# Side-chain replacements in a minibinder against a DUF6894 protein

The target is a DUF6894 domain-containing protein from Hyphomicrobiales.

Target sequence: MPRFFIDTDDGDTFVEDDEGLDLPDSEAAREIALRALPDIARDKMPDGDDRTFRASVRDETAAVIYEATLTLAGGWKVDRPPS

Starting binder: NVEEKEEVIEFEGGAKLIVKVEVTEDEDGNIREVKNVGIIELPLEYYSTTLTLEDTQENSEESLEEQFEKAKEFYIELYEFFKERKEKQLKKAQ

Predicted complex (target, then binder):
Amino acid sequence: MPRFFIDTDDGDTFVEDDEGLDLPDSEAAREIALRALPDIARDKMPDGDDRTFRASVRDETAAVIYEATLTLAGGWKVDRPPS
Amino acid sequence: NVEEKEEVIEFEGGAKLIVKVEVTEDEDGNIREVKNVGIIELPLEYYSTTLTLEDTQENSEESLEEQFEKAKEFYIELYEFFKERKEKQLKKAQ
């Protein structure tokens, strides 16, 4: 099976995948990269910042063959109850 | 050639998902580029969030309709994933 490398960026920290995954094809790799974005964004959601998350797939030649971007825009409402 | 499809899905509680898929075809009808955009609007009691997910694929074998249905399915999953966050915020307010 070909090997793919899934890199992520949470807006502060870029994490390069040094190990990789053996996957049947590039579509499987694409799905893993795409599904990583919600997990990263969930932890940052209540921060109220405009923030961009990226996930990308590199193949064995180090070529980037896919990239996905998730943009979060949110904020606390003026009437929120005290915590 | 550029073709696109868009759908707006409304959920209980006023949440909304907008799904857009655009394909670029060459002269022979081969899809050379697919752009996917999902926009989720989460109107919570004391926190509001808009999430926009974008990706671009090259050289797809799947039709516009196939691409759109895959994107819609994924974005509905994404909505459900972030809806759980809304429930946690309501717990904090208690």
């Amino acid at each position: 099976m070909p090997r793919f490398f899934i890199d992520t960026d949470d807006g502060d920290t870029f994490v390069e995948d040094d190990e990789g995954l053996d996957l049947p094809d590039s579509e499987a790799a694409r799905e893993i990269a795409l599904r990583a974005l919600p997990d990263i964004a969930r932890d940052k959601m209540p921060d109220g910042d405009d923030r961009t998350f990226r996930a990308s797939v590199r193949d064995e030649t180090a070529a980037v063959i896919y990239e996905a971007t998730l943009t979060l825009a949110g904020g606390w409402k003026v009437d929120r109850p005290p915590s | 050639n550029v073709e696109e499809k868009e759908e707006v899905i409304e959920f209980e509680g006023g949440a909304k998902l907008i799904v857009k898929v655009e394909v670029t075809e060459d002269e022979d009808g081969n899809i050379r580029e697919v752009k996917n955009v999902g926009i989720i609007e989460l109107p919570l009691e004391y926190y509001s969030t808009t999430l926009t997910l974008e990706d671009t694929q090259e050289n797809s074998e799947e039709s516009l309709e196939e691409q759109f249905e895959k994107a819609k399915e994924f974005y509905i999953e994404l909505y459900e994933f972030f809806k759980e966050r809304k429930e946690k915020q309501l717990k904090k307010a208690q």

Every structure and outcome here comes from a computer prediction rather than an experiment.

## Trial 1: p.Tyr47Asp + p.Phe81Met

The pair p.Tyr47Asp + p.Phe81Met scores about level with the starting binder, which remains the template, the design on which the next trial is built. In the binder's fourth strand, Tyr47 lies across target Gly74, Gly75 and Trp76, while the shorter aspartate keeps only Trp76. In the binder's helix, methionine preserves Phe81's contacts with target Pro38 and Arg42, and Phe74 also reaches Pro38. Gains and losses may offset each other.

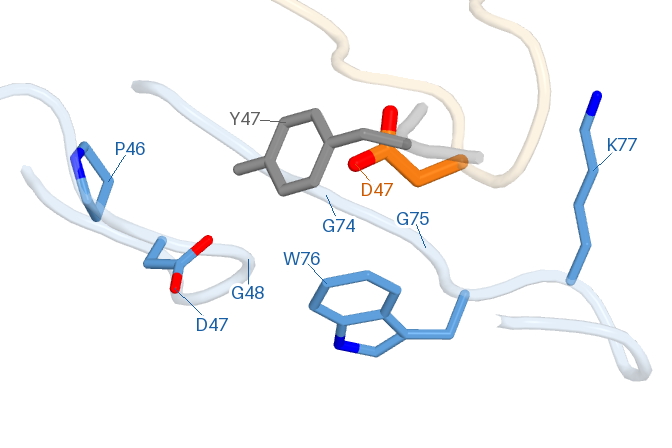
The p.Tyr47Asp site, with the old side chain gray, the new one orange and target residues, including Gly74, Gly75 and Trp76, blue. These views use one predicted model apiece and draw its polar contacts as dashes; some don't hold up in repeat predictions, and the text doesn't count them.

## Trial 2: p.Thr52Lys

With p.Thr52Lys, the modelled interface is essentially unchanged, and the template keeps threonine. Either residue pairs with target Thr71 through backbone hydrogen bonding. That link needs no particular side chain, which probably explains why this strand position accepts a long, charged one.

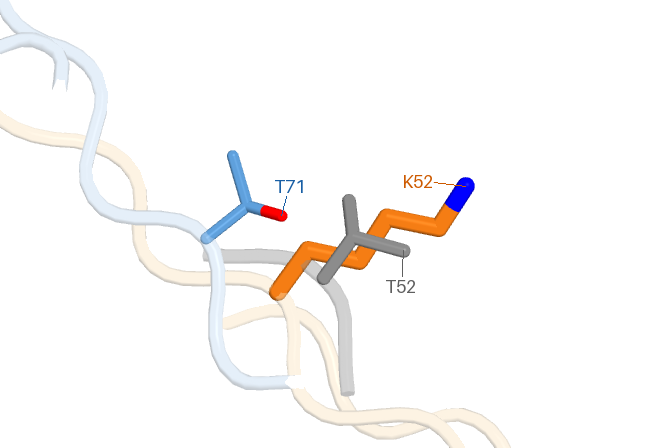
The p.Thr52Lys replacement beside target Thr71.

## Trial 3: p.Arg85Leu

The replacement p.Arg85Leu is predicted to stabilize the complex and joins the template. Arginine at this helix position rests against target Met45, whereas leucine settles against target Arg42. Leucine may suit the hydrocarbon stretch of Arg42, offering a nonpolar surface without bringing another positive charge nearby.

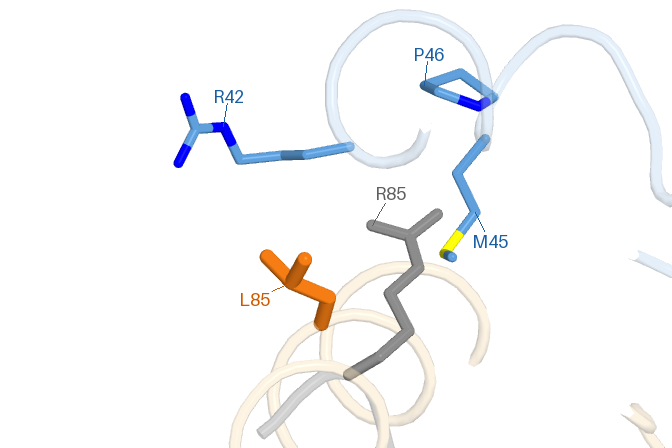
The p.Arg85Leu replacement with target Arg42, Met45 and Pro46.

## Trial 4: p.Tyr47Leu

The calculation disfavors p.Tyr47Leu, so tyrosine stays. In the current template, Tyr47 hydrogen-bonds to target Asp49 and covers target Gly74, Gly75 and Trp76. Leucine loses Asp49 and Gly74, although binder Ser48 gains a hydrogen bond to the Gly75 backbone. Since aspartate is tolerated in trial 1, albeit with a second replacement, polarity may matter here more than size.

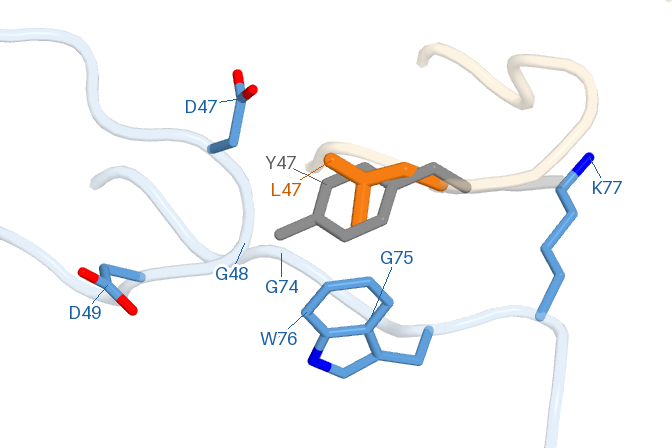
The p.Tyr47Leu replacement near target Asp49, Gly74, Gly75 and Trp76.

## Trial 5: p.Ser48Glu

The p.Ser48Glu variant scores on a par with the template and is not carried forward. Glutamate maintains serine's backbone pairing with target Gly75. As at binder position 52, the main chain appears to do the work at this point in the strand.

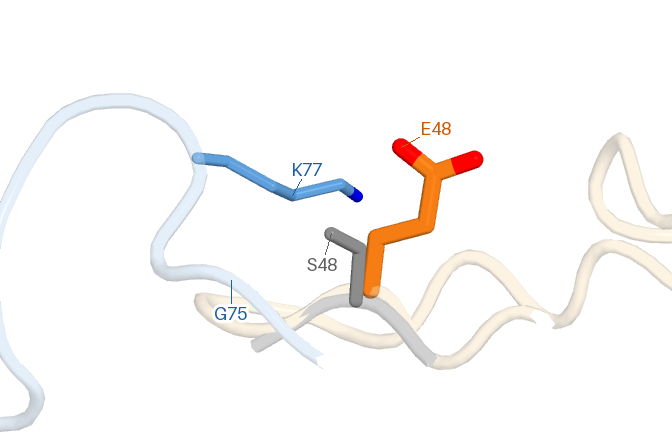
The p.Ser48Glu replacement alongside target Gly75 and Lys77.

## Trial 6: p.Thr49Phe + p.Leu51His

With p.Thr49Phe + p.Leu51His, the modelled interface deteriorates, and neither is kept. Binder Thr49 only grazes the target, while phenylalanine reaches target Met45 and Leu72. Further along the strand, Leu51 nestles against target Leu70 and Leu72, but histidine retains only Leu72. A polar ring may fit this greasy patch poorly, though the bulky phenylalanine could also be responsible.

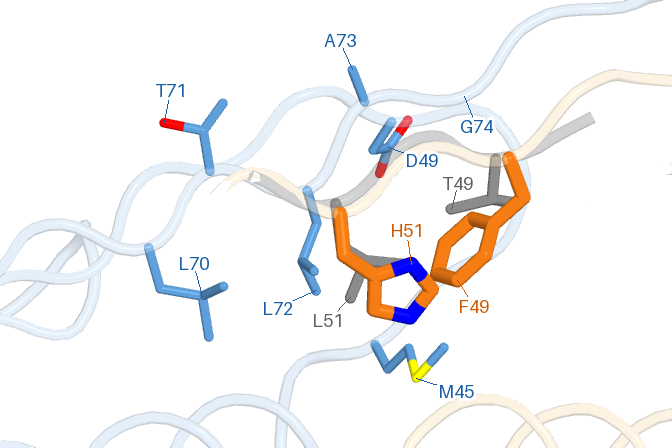
The p.Thr49Phe + p.Leu51His pair with target Met45, Leu70 and Leu72.

## Trial 7: p.Thr52Ser + p.Gln57Arg

A binder carrying p.Thr52Ser + p.Gln57Arg is predicted to bind more weakly, so the template stands. Serine preserves the strand's backbone link to target Thr71. Arginine trades Gln57's hydrogen bond to target Arg30 for a salt bridge with target Glu27, placing its positive charge close to Arg30. Binder Phe82 also shifts from target Pro38 and Ala41 toward Leu72. Repulsion and disturbed packing are plausible costs, but neither replacement is tested alone.

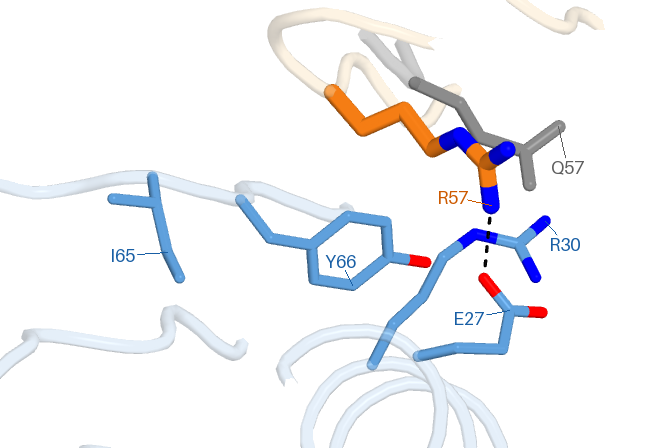
The p.Gln57Arg replacement among target Glu27, Arg30 and Tyr66.

## Trial 8: p.Gln57Asn + p.Leu85Arg

The combination p.Gln57Asn + p.Leu85Arg scores below the template and is dropped. Asparagine, a carbon shorter than glutamine, still touches target Arg30 but no longer hydrogen-bonds to it. Arg85 meets target Met45 and Arg42, bonding to the latter's backbone. Restoring that arginine undoes trial 3 and probably contributes to the decline, while asparagine's share is unknown.

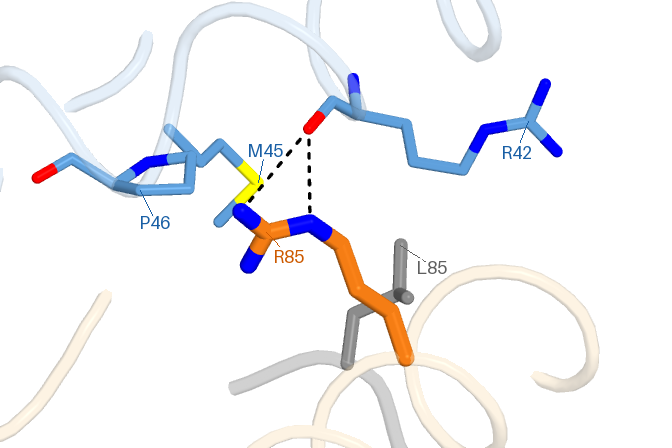
The p.Leu85Arg replacement next to target Arg42, Met45 and Pro46.

## Trial 9: p.Thr52Tyr + p.Phe82Met

Together, p.Thr52Tyr + p.Phe82Met are predicted to destabilize the complex, and both are set aside. Tyrosine keeps the backbone pairing with target Thr71. From the binder's helix, Phe82 spans target Pro38, Ala41, Met45 and Leu70, whereas methionine reaches only Ala41 and Met45. New hydrogen bonds elsewhere do not rescue the pair. The broad ring may fill this nonpolar site better, although a cost from tyrosine cannot be excluded.

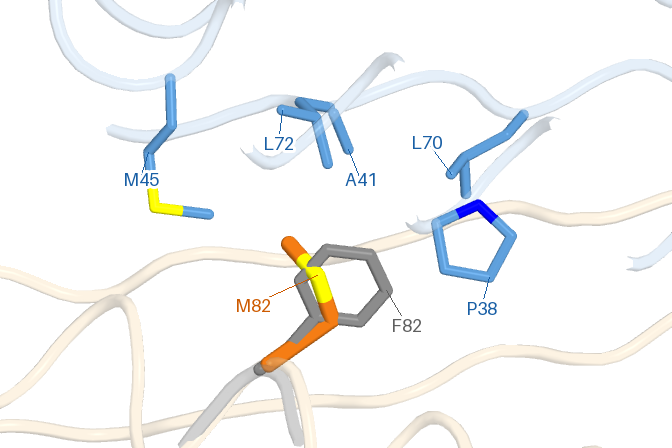
The p.Phe82Met replacement amid target Pro38, Ala41, Met45 and Leu70.

## Trial 10: p.Glu77Gln

The calculation is largely indifferent to p.Glu77Gln, and glutamate remains in the template. Removing the charge at this helix position breaks a salt bridge with target Arg35, leaving only a glancing contact. The bridge may be worth little, as is common near solvent, or a new hydrogen bond between binder Thr49 and target Asp49 may compensate.

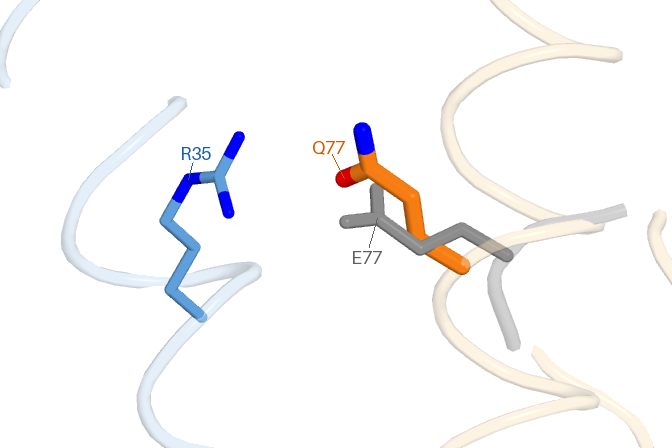
The p.Glu77Gln replacement opposite target Arg35.

## Trial 11: p.Leu78Gly

The p.Leu78Gly variant is predicted to bind more weakly, so leucine is retained. Leu78 presses against target Pro38, while glycine makes no lasting contact with the target. Glycine also tends to loosen helices, so both lost packing and added flexibility could contribute.

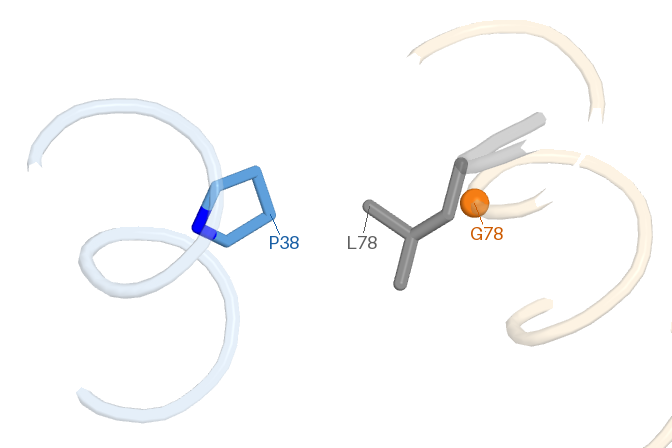
The p.Leu78Gly replacement beside target Pro38.

## Trial 12: p.Asn36Arg + p.Leu44Phe

The pair p.Asn36Arg + p.Leu44Phe is favored by the calculation, and both enter the template. In the binder's third strand, Asn36 merely brushes target Arg30, and arginine brings a like charge close to it. At loop position 44, phenylalanine turns a faint contact with target Lys77 into a backbone hydrogen bond.

Elsewhere, binder Thr56 gains backbone pairing with target Glu67 and binder Gln57 bonds to target Glu27, while binder Asp55 loses its salt bridge to Arg30. The longer strand pairing may help, but these mixed contacts do not reveal which replacement matters.

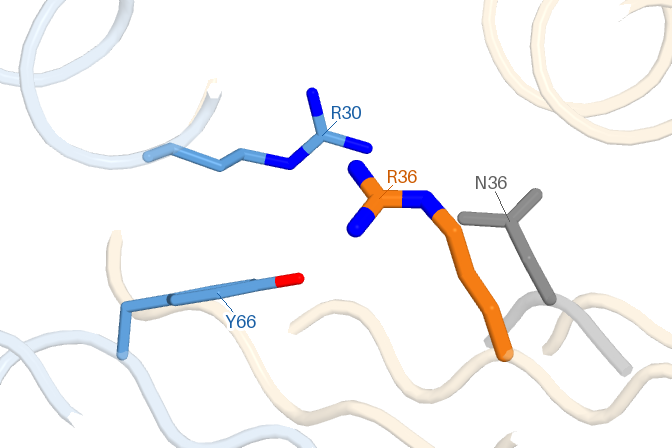
The p.Asn36Arg replacement with target Arg30 and Tyr66.

## Trial 13: p.Asp55Ala + p.Gln89His

Introducing p.Asp55Ala + p.Gln89His leaves predicted binding about the same, and the template is unchanged. In the strand, alanine gives up Asp55's hydrogen bond to target Tyr66 but still sits against Tyr66 and Ala68. In the helix, histidine loses Gln89's bond to the backbone of target Met45 while touching both Met45 and Pro46. Neither bond looks essential, though a regained salt bridge from binder Lys70 to target Glu27 could mask a cost.

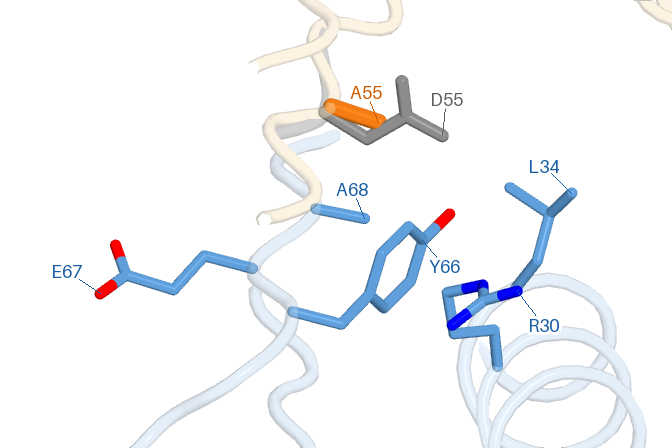
The p.Asp55Ala replacement near target Arg30, Tyr66 and Ala68.

## Trial 14: p.Asp55Pro

The p.Asp55Pro variant scores far below the template and is discarded. Aspartate contacts target Tyr66 and Ala68, but with proline the binder cannot be placed reliably, so its contacts are unknown. Proline lacks an amide hydrogen and restricts backbone geometry. Given that alanine is tolerated in trial 13, distortion of the pairing strand is a likelier cause than loss of the acid.

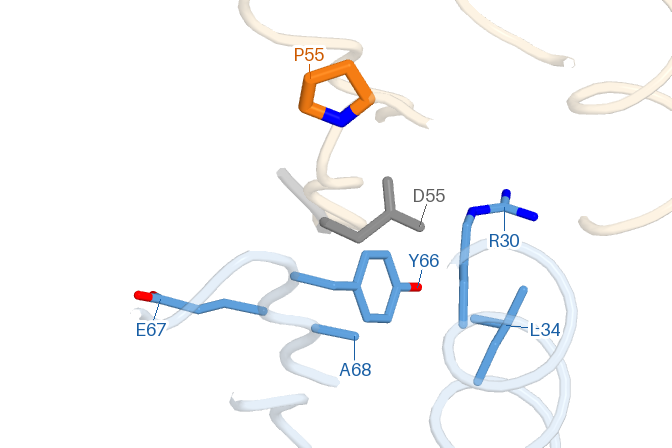
The p.Asp55Pro variant laid onto the template's pose, with target Arg30, Tyr66 and Ala68.

## Trial 15: p.Tyr47Leu

On the updated template, p.Tyr47Leu again makes the modelled interface deteriorate and is not adopted. This time leucine keeps target Gly74, Gly75 and Trp76, but it still loses tyrosine's hydrogen bond to target Asp49. Other contacts go too, including the pairing of binder Thr56 with target Glu67. The Asp49 loss is common to both leucine trials, suggesting that nonpolar coverage alone is insufficient here.

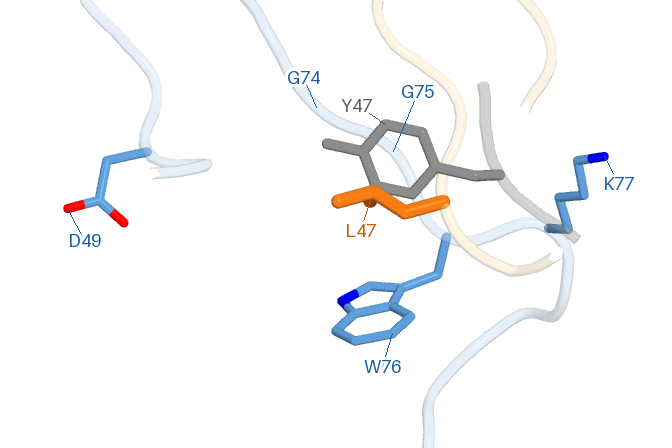
The p.Tyr47Leu replacement with target Asp49 and Gly74 through Lys77.

## Trial 16: p.Asp55Glu

With p.Asp55Glu, the binder is predicted to bind more tightly and becomes the template. Glutamate keeps the hydrogen bond to target Tyr66, forms a salt bridge with target Arg30 and leans on target Leu34 in place of Ala68. Binder Gln57 loses its bond to target Glu27. The extra methylene probably lets the acid reach Arg30 and Tyr66 together, without the backbone restriction of proline.

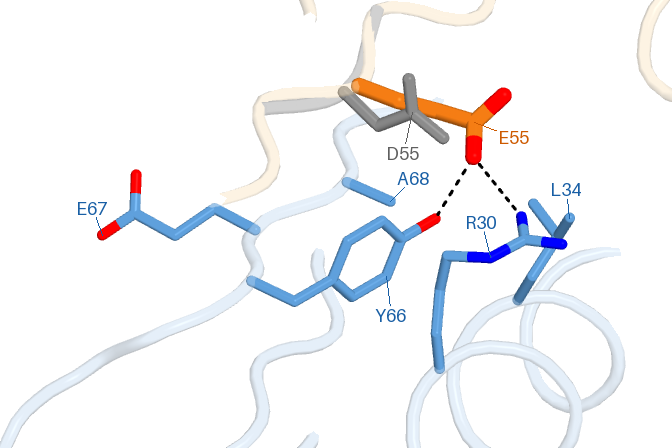
The p.Asp55Glu replacement among target Arg30, Leu34 and Tyr66.

## Trial 17: p.Tyr46Asn

The p.Tyr46Asn variant scores much like the template, which keeps tyrosine. Asparagine at this loop position loses contact with target Arg80 but preserves packing against target Trp76 and backbone pairing with target Lys77. The ring's extra reach therefore seems to add little.

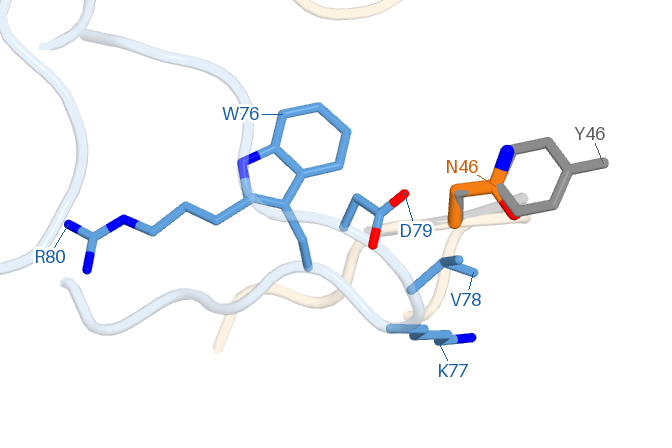
The p.Tyr46Asn replacement alongside target Trp76, Lys77 and Arg80.

## The final template: p.Asn36Arg + p.Leu44Phe + p.Asp55Glu + p.Arg85Leu

The best design of the series carries these four replacements. It scores far above the starting binder, and its interface is predicted with confidence.

Final binder: NVEEKEEVIEFEGGAKLIVKVEVTEDEDGNIREVKRVGIIELPFEYYSTTLTLEETQENSEESLEEQFEKAKEFYIELYEFFKELKEKQLKKAQ

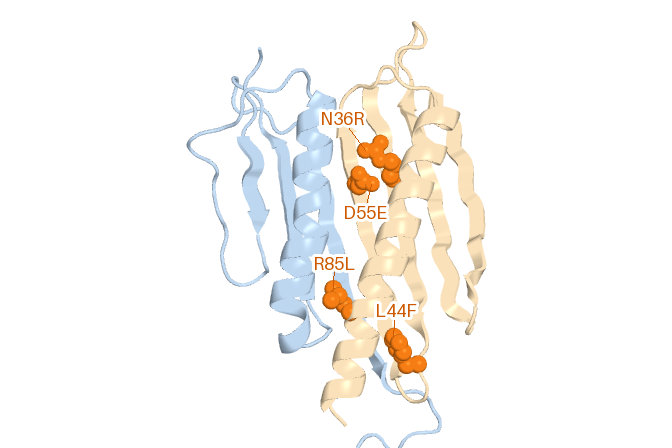
The final complex, with the target pale blue, the binder pale orange and side chains that differ from the start as orange spheres.

## What this target wants from a binder

The predictions favor a binder that pairs its backbone along the target from Ile65 to Lys77. Binder positions 46, 48 and 52 join this pairing and each tolerates a quite different side chain. Position 55 does best with glutamate, which reaches target Arg30, Leu34 and Tyr66. Position 47 favors tyrosine over leucine, perhaps for its polar tip, although aspartate is tolerated in a paired trial.

The favored models also cover the target's nonpolar surface, using Leu51 and Leu53 from the binder's strand and Phe74, Leu78, Phe81 and Phe82 from its helix. Of these, only Leu78 is tested alone, while paired trials suggest keeping Leu51 and Phe82. Leucine is preferred to arginine at binder position 85, beside target Arg42. Binder Arg36 and Phe44 are supported only as a pair, and the salt bridge from binder Glu77 appears dispensable.

The calculations argue most strongly against proline at position 55 in the pairing strand. They also disfavor glycine at helix position 78 and, less certainly, histidine at 51, methionine at 82, and arginine or asparagine at 57.